Nanobody design against an antibiotic biosynthesis monooxygenase

The target was an antibiotic biosynthesis monooxygenase from Alphaproteobacteria, possibly one domain of it: MTLKIIVMIETKPGQRAACVEALKRLFDRLSVNPDSLNTKVLLGVDDTGVALVEEWNMTPDAFGRFMANDPAYATFEIEAGAMIAARHVLLSAGEPTWQHQG

The starting nanobody, numbered sequentially along the chain, was: EVQLQASGGGFVQPGGSLRLSCAASGSLSDFKSVGWFRQAPGKEREFVSAIRSGDSTTSYYADSVKGRFTISRDNSKNTVYLQMNSLRAEDTATYYCAPFTLYSYSSFSDYWGQGTQVTVSS

A model of the two together, with the target as the first chain:
């Protein structure tokens, strides 16, 4: 089963570049896991927006156990948590309800 | 399916104390880090405190709670505690426990369990 995770991050002013560097360190560490299928770190067209688009070969339960056991997530929060003004997370484990291929 | 059940909230006067408990339904050893987060109505969920296991145990605190709150971990009781002293009206919120990760600041953190209400009012 493929789990899709979308994370929307708004950084504090002037903090986006440092936050992105911390995200790169996190996902460099996580990407050695073969169940990490791909991850994209996207910059918003504004100056504070960052989006993560992640795909994992895991169920939601398996991902919950994985993230609870991997110390890299806490390291990210310690490094970058104060740089972030807001964040929102969406998990999706089903087929798209609609899609178009151009 | 592993759950983290928050409990111990209640009504308390300013200056009072409460101890929150975060009980793992499986083994707490499966959680390298546990965090406490809180959310007041109309506000974003915010970090309160976290405890990380490893070669040594490390505790982290938001600036707003340093010196007043103490996080601890008791593996024999399969529980993480948050001792909250010198409580203030601004500590009023629903308190949640979840792994200490970037995913734990949204309502997805309810995946592990329900929060517990803390109300500080005179």
């Amino acid at each position: 089963m493929t789990l899709k995770i979308i994370v929307m991050i708004e950084t504090k002013p002037g903090q986006r570049a440092a936050c992105v560097e911390a995200l790169k360190r996190l996902f460099d560490r996580l990407s050695v896991n073969p169940d990490s299928l791909n991850t994209k770190v996207l910059l918003g067209v504004d100056d504070t927006g960052v989006a993560l688009v992640e795909e994992w070969n895991m169920t939601p339960d398996a991902f919950g156990r994985f993230m609870a056991n991997d110390p890299a997530y806490a390291t990210f929060e310690i490094e970058a948590g104060a740089m972030i003004a807001a964040r929102h997370v969406l998990l999706s484990a089903g087929e798209p309800t609609w899609q178009h291929q151009g | 399916e592993v759950q983290l059940q928050a409990s111990g909230g209640g009504f308390v006067q300013p200056g009072g104390s409460l101890r929150l408990s975060c009980a793992a339904s499986g083994s707490l050893s499966d959680f390298k880090s546990v965090g406490w987060f809180r959310q007041a109505p109309g506000k974003e969920r915010e970090f309160v405190s976290a405890i990380r296991s490893g070669d040594s145990t490390t505790s982290y605190y938001a600036d707003s709670v340093k010196g007043r709150f103490t996080i601890s971990r008791d593996n024999s009781k399969n529980t993480v505690y948050l001792q909250m002293n010198s409580l203030r009206a601004e500590d009023t919120a629903t308190y949640y426990c979840a792994p200490f990760t970037l995913y734990s600041y949204s309502s997805f953190s309810d995946y592990w369990g329900q929060g517990t209400q803390v109300t500080v009012s005179s």

All structures and binding effects described here were computed, not measured.

The first variant, S33D in CDR1, ranked higher than the starting design. The binder's Ser33 had only grazed target Ala68 and Ala74, whereas Asp33 rested against Ala74. No new hydrogen bond appeared, so any benefit may have come from the longer side chain's closer fit. This variant became the baseline.

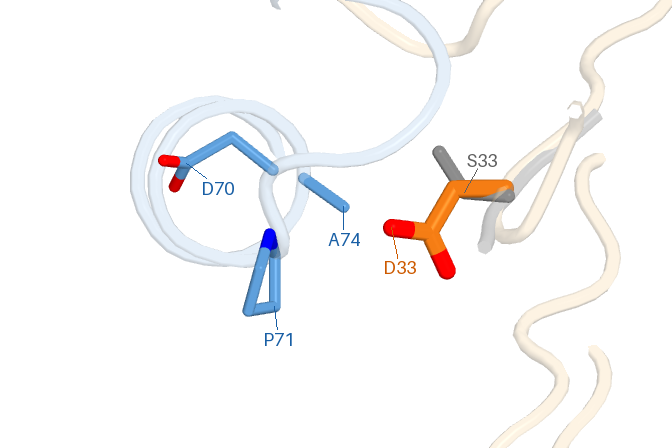
S33D near target Asp70, Pro71 and Ala74, with the old side chain in gray, the new one in orange and the target's residues in blue. In every panel, a dashed line is a polar contact in that particular model; some don't hold up in repeat predictions, and the text doesn't count them.

With Y103N in CDR3, predicted binding was greatly reduced. The binder's Tyr103 had sat among target strand residues Ile5, Val7 and Val89 and helix residues Phe63, Met67 and Tyr73, while hydrogen-bonding to Glu54. The variant could not be placed reliably on the target. Small, polar Asn probably could not fill this largely hydrophobic pocket, and Tyr was kept.

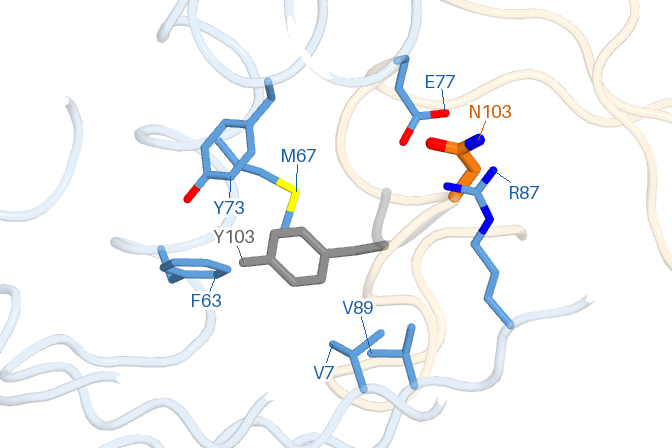
Y103N, overlaid on the earlier pose, with target Val7, Phe63, Met67, Tyr73 and Val89.

The CDR3 swaps P99G, Y103F and Y105F together ranked far lower, leaving the baseline unchanged. The binder's Pro99 had touched target Ala68, and its Tyr105 had lain against Arg87 and hydrogen-bonded to Glu77. Phe lacks the hydroxyl that suits either tyrosine to a glutamate partner, and Gly loosens a loop. Any of these could explain why no dependable pose emerged.

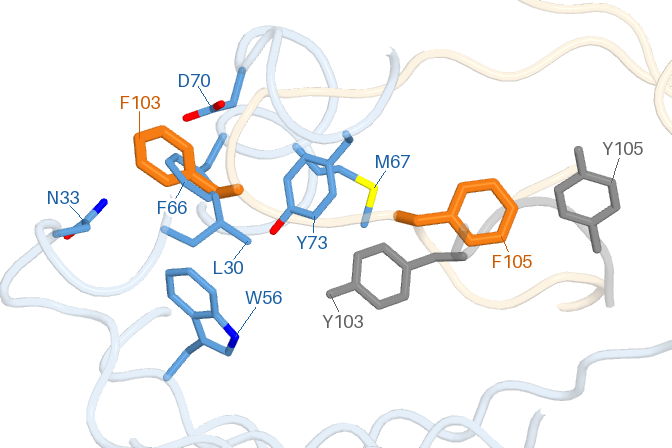
Y103F and Y105F, overlaid on the earlier pose, with target Trp56, Phe66, Met67 and Tyr73.

A variant combining F100Y, L102I and Y105P was much less likely to bind, by the model, and was dropped. The binder's Phe100 had covered target Ala74, Glu77 and Ile78, while Leu102 met Tyr73 and Phe76 and made a backbone hydrogen bond to Glu77. The new binding mode was uncertain. An added hydroxyl, altered branching or a proline kink might each have upset CDR3's fit.

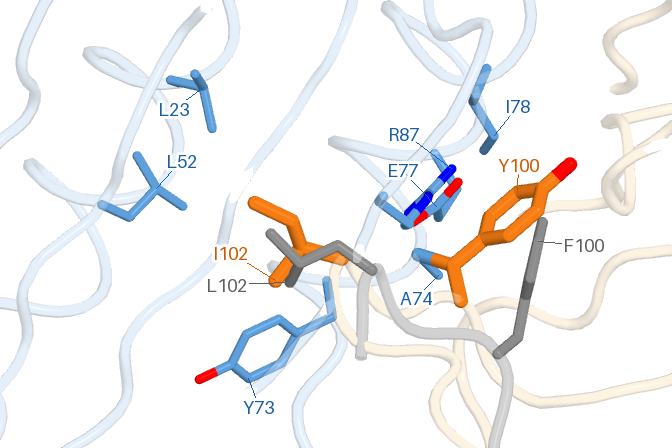
L102I and F100Y beside target Tyr73, Ala74, Glu77 and Ile78.

Pairing K32N in CDR1 with F100H was predicted to be strongly deleterious, and neither swap was kept. The binder's Lys32 had shared a backbone hydrogen bond with target Ala68, which Asn could in principle retain. His is more polar than Phe and may have suited target Ala74 and Ile78 less well, but without a credible complex the cause remained open.

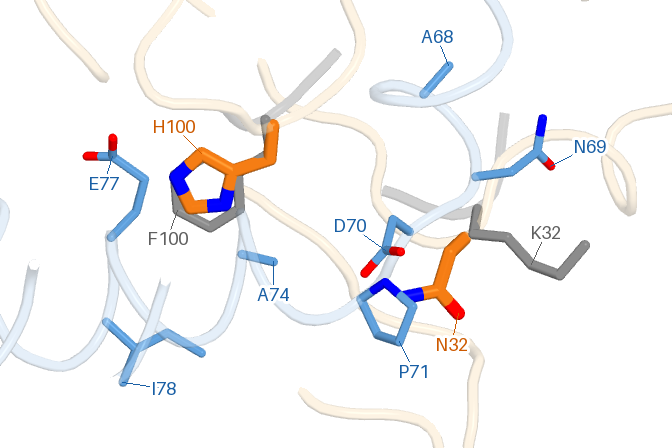
F100H and K32N along target Ala68, Asn69, Ala74 and Ile78.

F100W with Y103V also ranked far below the baseline and was discarded. The model found no trustworthy placement. Val, like Asn earlier, probably left much of the binder's Tyr103 pocket empty and could not hydrogen-bond to target Glu54. The larger Trp may also have crowded the target helix at Ala74.

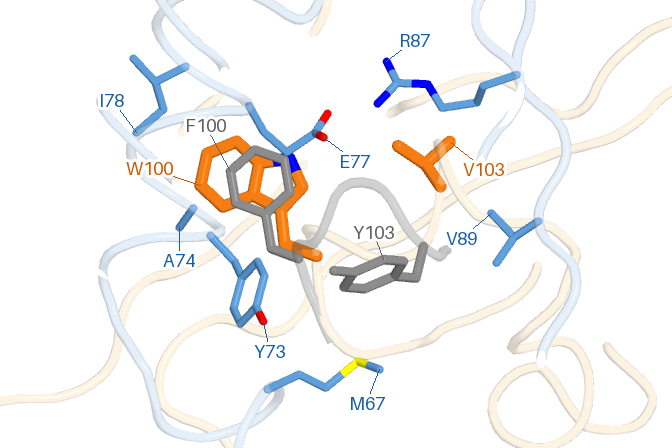
Y103V and F100W, overlaid on the earlier pose, with target Met67, Tyr73, Ala74 and Val89.

Predicted binding was sharply reduced by L102T, Y105F and F108I, so the baseline stood. The binder's Phe108 had spanned target Met67, Val89 and Leu91, and the variant had no well-defined pose. Thr102 offered less hydrophobic surface to the target's aromatic Tyr73 and Phe76, Phe105 lacked a hydroxyl for Glu77, and Ile108 changed shape. Their effects could not be separated.

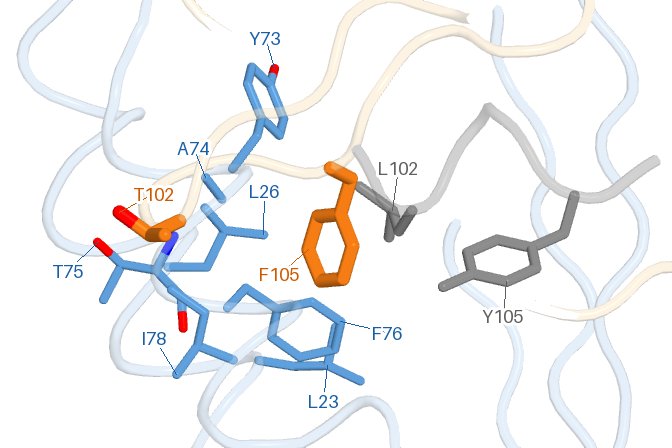
L102T and Y105F, overlaid on the earlier pose, with target Leu23, Leu26, Tyr73 and Phe76.

The combination of P99R, S106P and F108Y was predicted to be very harmful and was set aside. The binder's Ser106 had only brushed the target strand from Arg87 to Val89, and the variant's position was unresolved. Proline cannot donate a backbone hydrogen bond to such a strand. Bulky Arg beside target Ala68, or a hydroxyl near Leu91, could equally have been responsible.

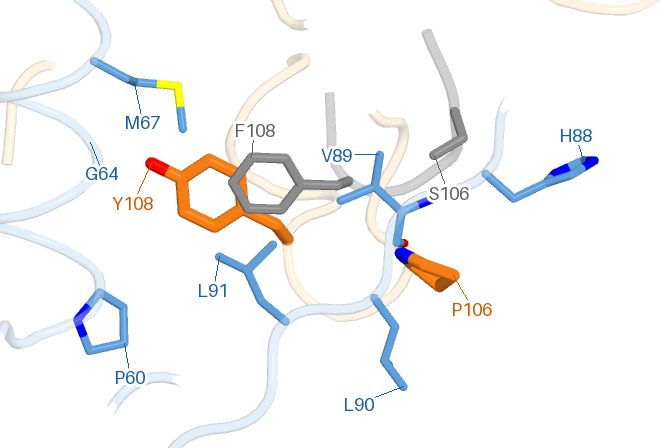
F108Y and S106P, overlaid on the earlier pose, with target Met67, His88, Val89 and Leu91.

With K32S, S106N and Y111W, predicted binding was improved. The binder's Ser32 kept the backbone bond to target Ala68 and added contact with Asn69 and Pro71. Its Asn106 hydrogen-bonded to target His88 and the backbone of Val89, where Ser had hardly engaged. Trp111 gave up the tyrosine's hydrogen bond to target Asp61 and lay against Pro60, Gly64 and Met67, a helix surface suited to a broad ring.

These gains apparently outweighed the hydrogen bonds that the binder's Arg52, in CDR2, lost to target Pro71 and Thr75. No single swap could be credited, and all three entered the baseline.

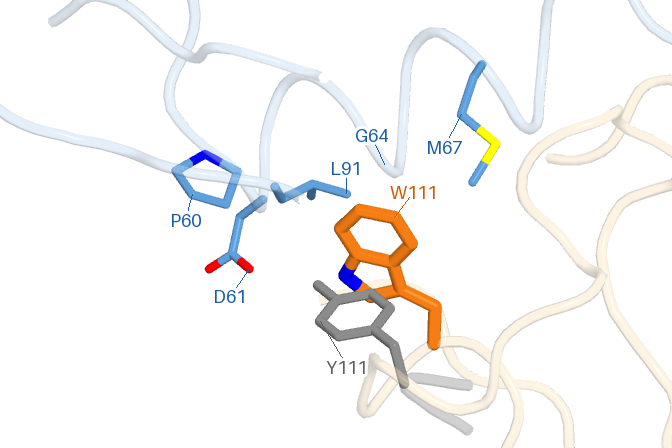
Y111W, with the old binder overlaid on the new pose, near target Pro60, Asp61, Gly64 and Met67.

F108N alone ranked far lower and was not adopted. The binder's Phe108 had rested on target Val89 and Leu91, but Asn108 made no lasting contact and the nanobody shifted. Its framework residues Phe37 and Arg45 now met the target around Ala82, while CDR1 lost contacts with Ala68 and Asn69. Removing the ring seemed to unseat this baseline.

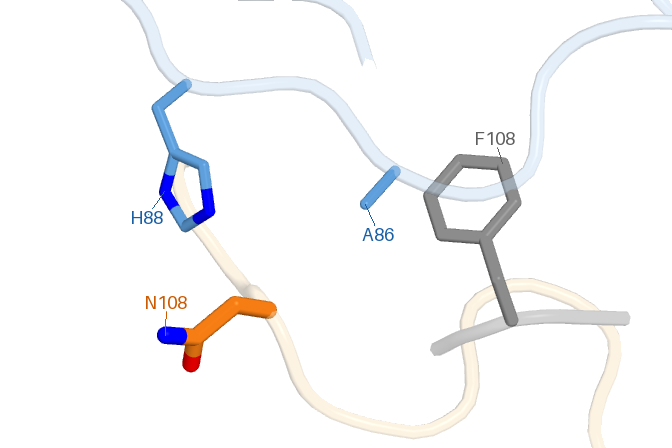
F108N, with the old binder overlaid on the new pose, near target Ala86 and His88.

The next variant, D33S with F108N, was more likely to bind than the baseline, by the model. This time the binder's Asn108 lay along target Leu90 and Leu91, pairing backbone to backbone with Val89 and hydrogen-bonding to the backbone of Leu91. The restored Ser33 again only skimmed the target, but Ser32 gained bonds to the backbones of Ala68 and Asp70. The binder's Arg52 recovered its bond to target Thr75, while Tyr105 lost its bond to Glu77.

Only position 33 distinguished this variant from the previous one, so the effect of Asn108 depended on it. Perhaps the smaller, uncharged Ser let the nanobody settle where CDR3 could follow the strand. Both swaps were carried forward.

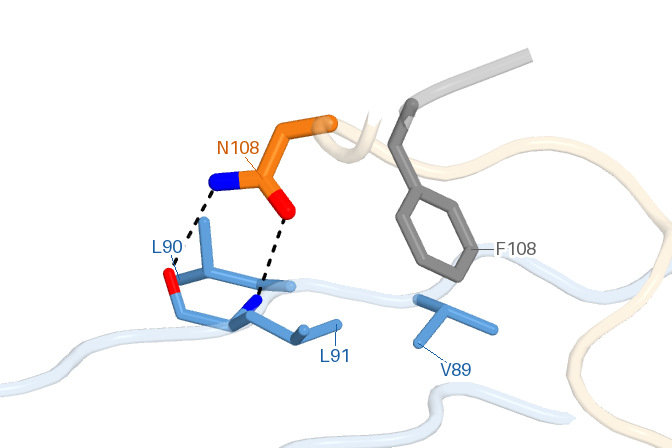
F108N alongside target Val89, Leu90 and Leu91.

N106Y was predicted to be highly deleterious, and Asn stayed. In the baseline, the binder's Asn106 touched target His88 and hydrogen-bonded to the backbones of Arg87 and Val89. With Tyr, no convincing complex was modelled. The large ring probably disrupted a close fit that suited a compact amide.

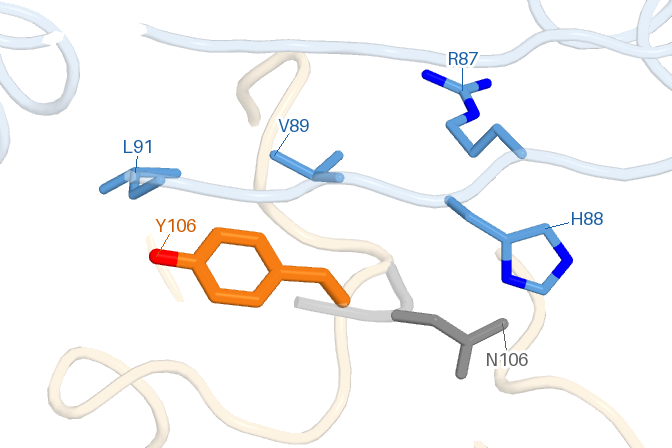
N106Y next to target Arg87, His88, Val89 and Leu91.

Three CDR1 swaps, S29P, F31Y and S32V, made binding much less likely, by the model, and were rejected. The binder's Ser29 had been at the fringe of target Asn69, Phe31 had leaned on Ala68, and Ser32 had hydrogen-bonded to the backbone from Ala68 to Asp70. The variant's pose was unreliable. Losing the serine hydroxyl at position 32 was a plausible cause, though the other swaps could have contributed.

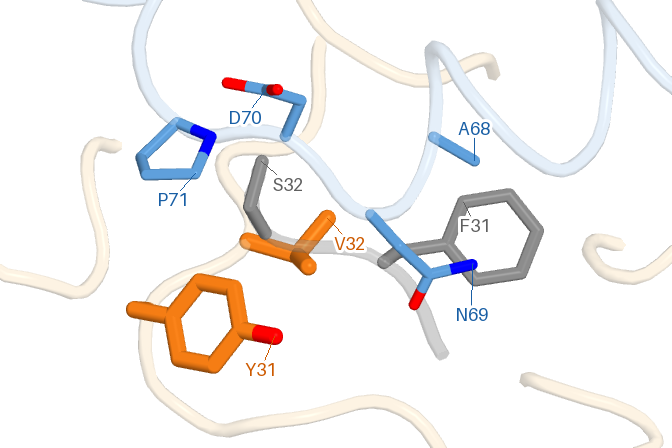
S32V and F31Y beside target Ala68, Asn69, Asp70 and Pro71.

Predicted binding was heavily reduced by W111M, and Trp was retained. The binder's Trp111 had bridged target Phe63, Gly64 and Met67 on the helix and Leu91 on the strand. The Met variant could not be positioned with any certainty. Hydrophobicity alone seemed insufficient here, as a thin, flexible chain cannot cover the surface that a flat ring does.

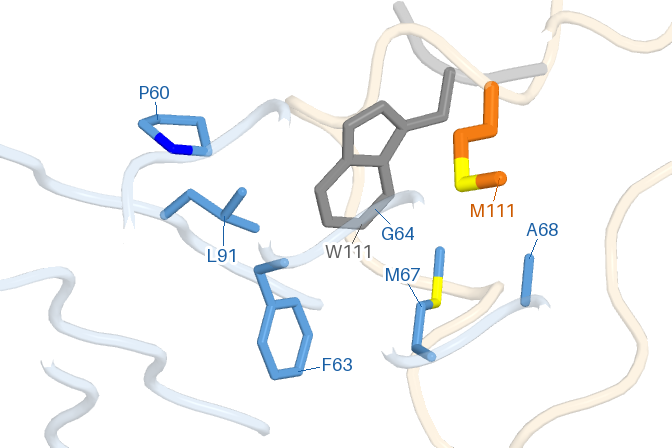
W111M, overlaid on the earlier pose, with target Phe63, Gly64, Met67 and Leu91.

R52N, T101R and N108M together ranked far lower and were not kept. The binder's Arg52 had reached target Pro71, Thr75 and Ile78, Thr101 had touched Tyr73, and Asn108 had followed the strand. No clear binding mode remained. Asn52 may have been too short, Arg101 too bulky, or Met108 unable to replace the amide's hydrogen bonding.

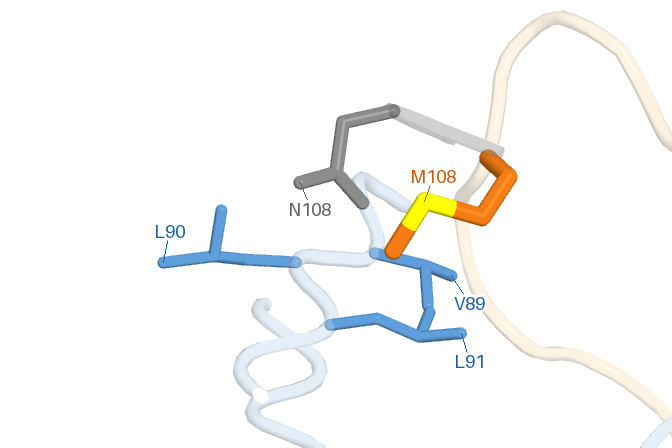
N108M, overlaid on the earlier pose, with target Val89, Leu90 and Leu91.

A variant with D30N, Y105I and S109N was predicted to be harmful, though less severely, and the baseline held. The binder's Asn30 preserved the backbone bond to target Asn69, and Asn109 made firmer contact with Leu91 than Ser had. Ile105, however, only grazed target Arg87 and Val89, whereas Tyr had lain against Arg87 and hydrogen-bonded to it. That loss was the likeliest explanation, although it was not tested alone.

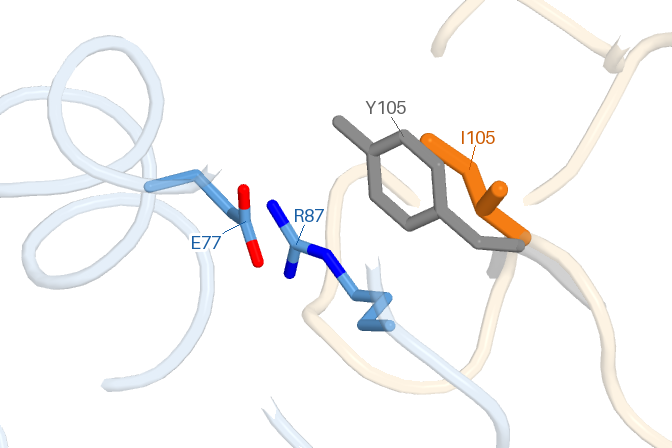
Y105I near target Glu77 and Arg87.

The best design overall carried K32S, S106N, F108N and Y111W, with position 33 back at Ser. It ranked far higher than the start, and its interface was predicted with confidence: EVQLQASGGGFVQPGGSLRLSCAASGSLSDFSSVGWFRQAPGKEREFVSAIRSGDSTTSYYADSVKGRFTISRDNSKNTVYLQMNSLRAEDTATYYCAPFTLYSYNSNSDWWGQGTQVTVSS

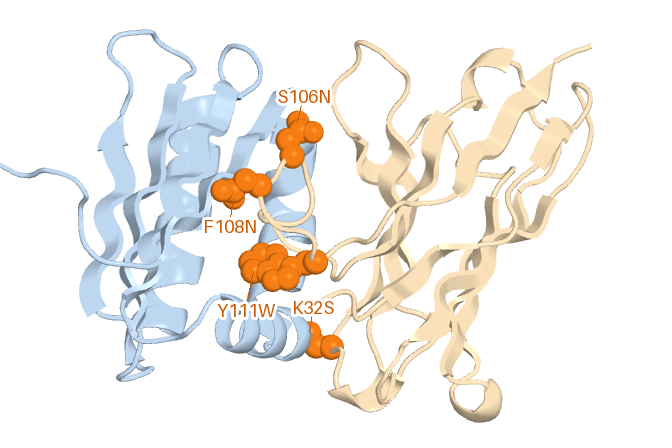
The final complex, with the target in pale blue, the binder in pale orange and side chains that differ from the start as orange spheres.

For this target, the predictions favored an interface carried mainly by CDR3. They favored the binder's Tyr103 filling the hydrophobic pocket and bonding to target Glu54, and a broad ring, Trp111, over target Gly64 and Met67. Compact, polar Asn106 and Asn108 suited the exposed backbone of the target strand from Arg87 to Leu91, although Asn108 was favored only with Ser33.

Supporting the interface were the binder's small, polar Ser32 at target Ala68 to Asp70, hydrophobic Phe100 and Leu102 against the helix around Tyr73, long Arg52 reaching Thr75, and Tyr105 at Arg87. These preferences were less certain, because those positions changed only in combinations. The predictions argued most directly against a small polar residue at binder position 103, a bulky ring at 106, a flexible chain at 111, and pairing Asp33 with Asn108.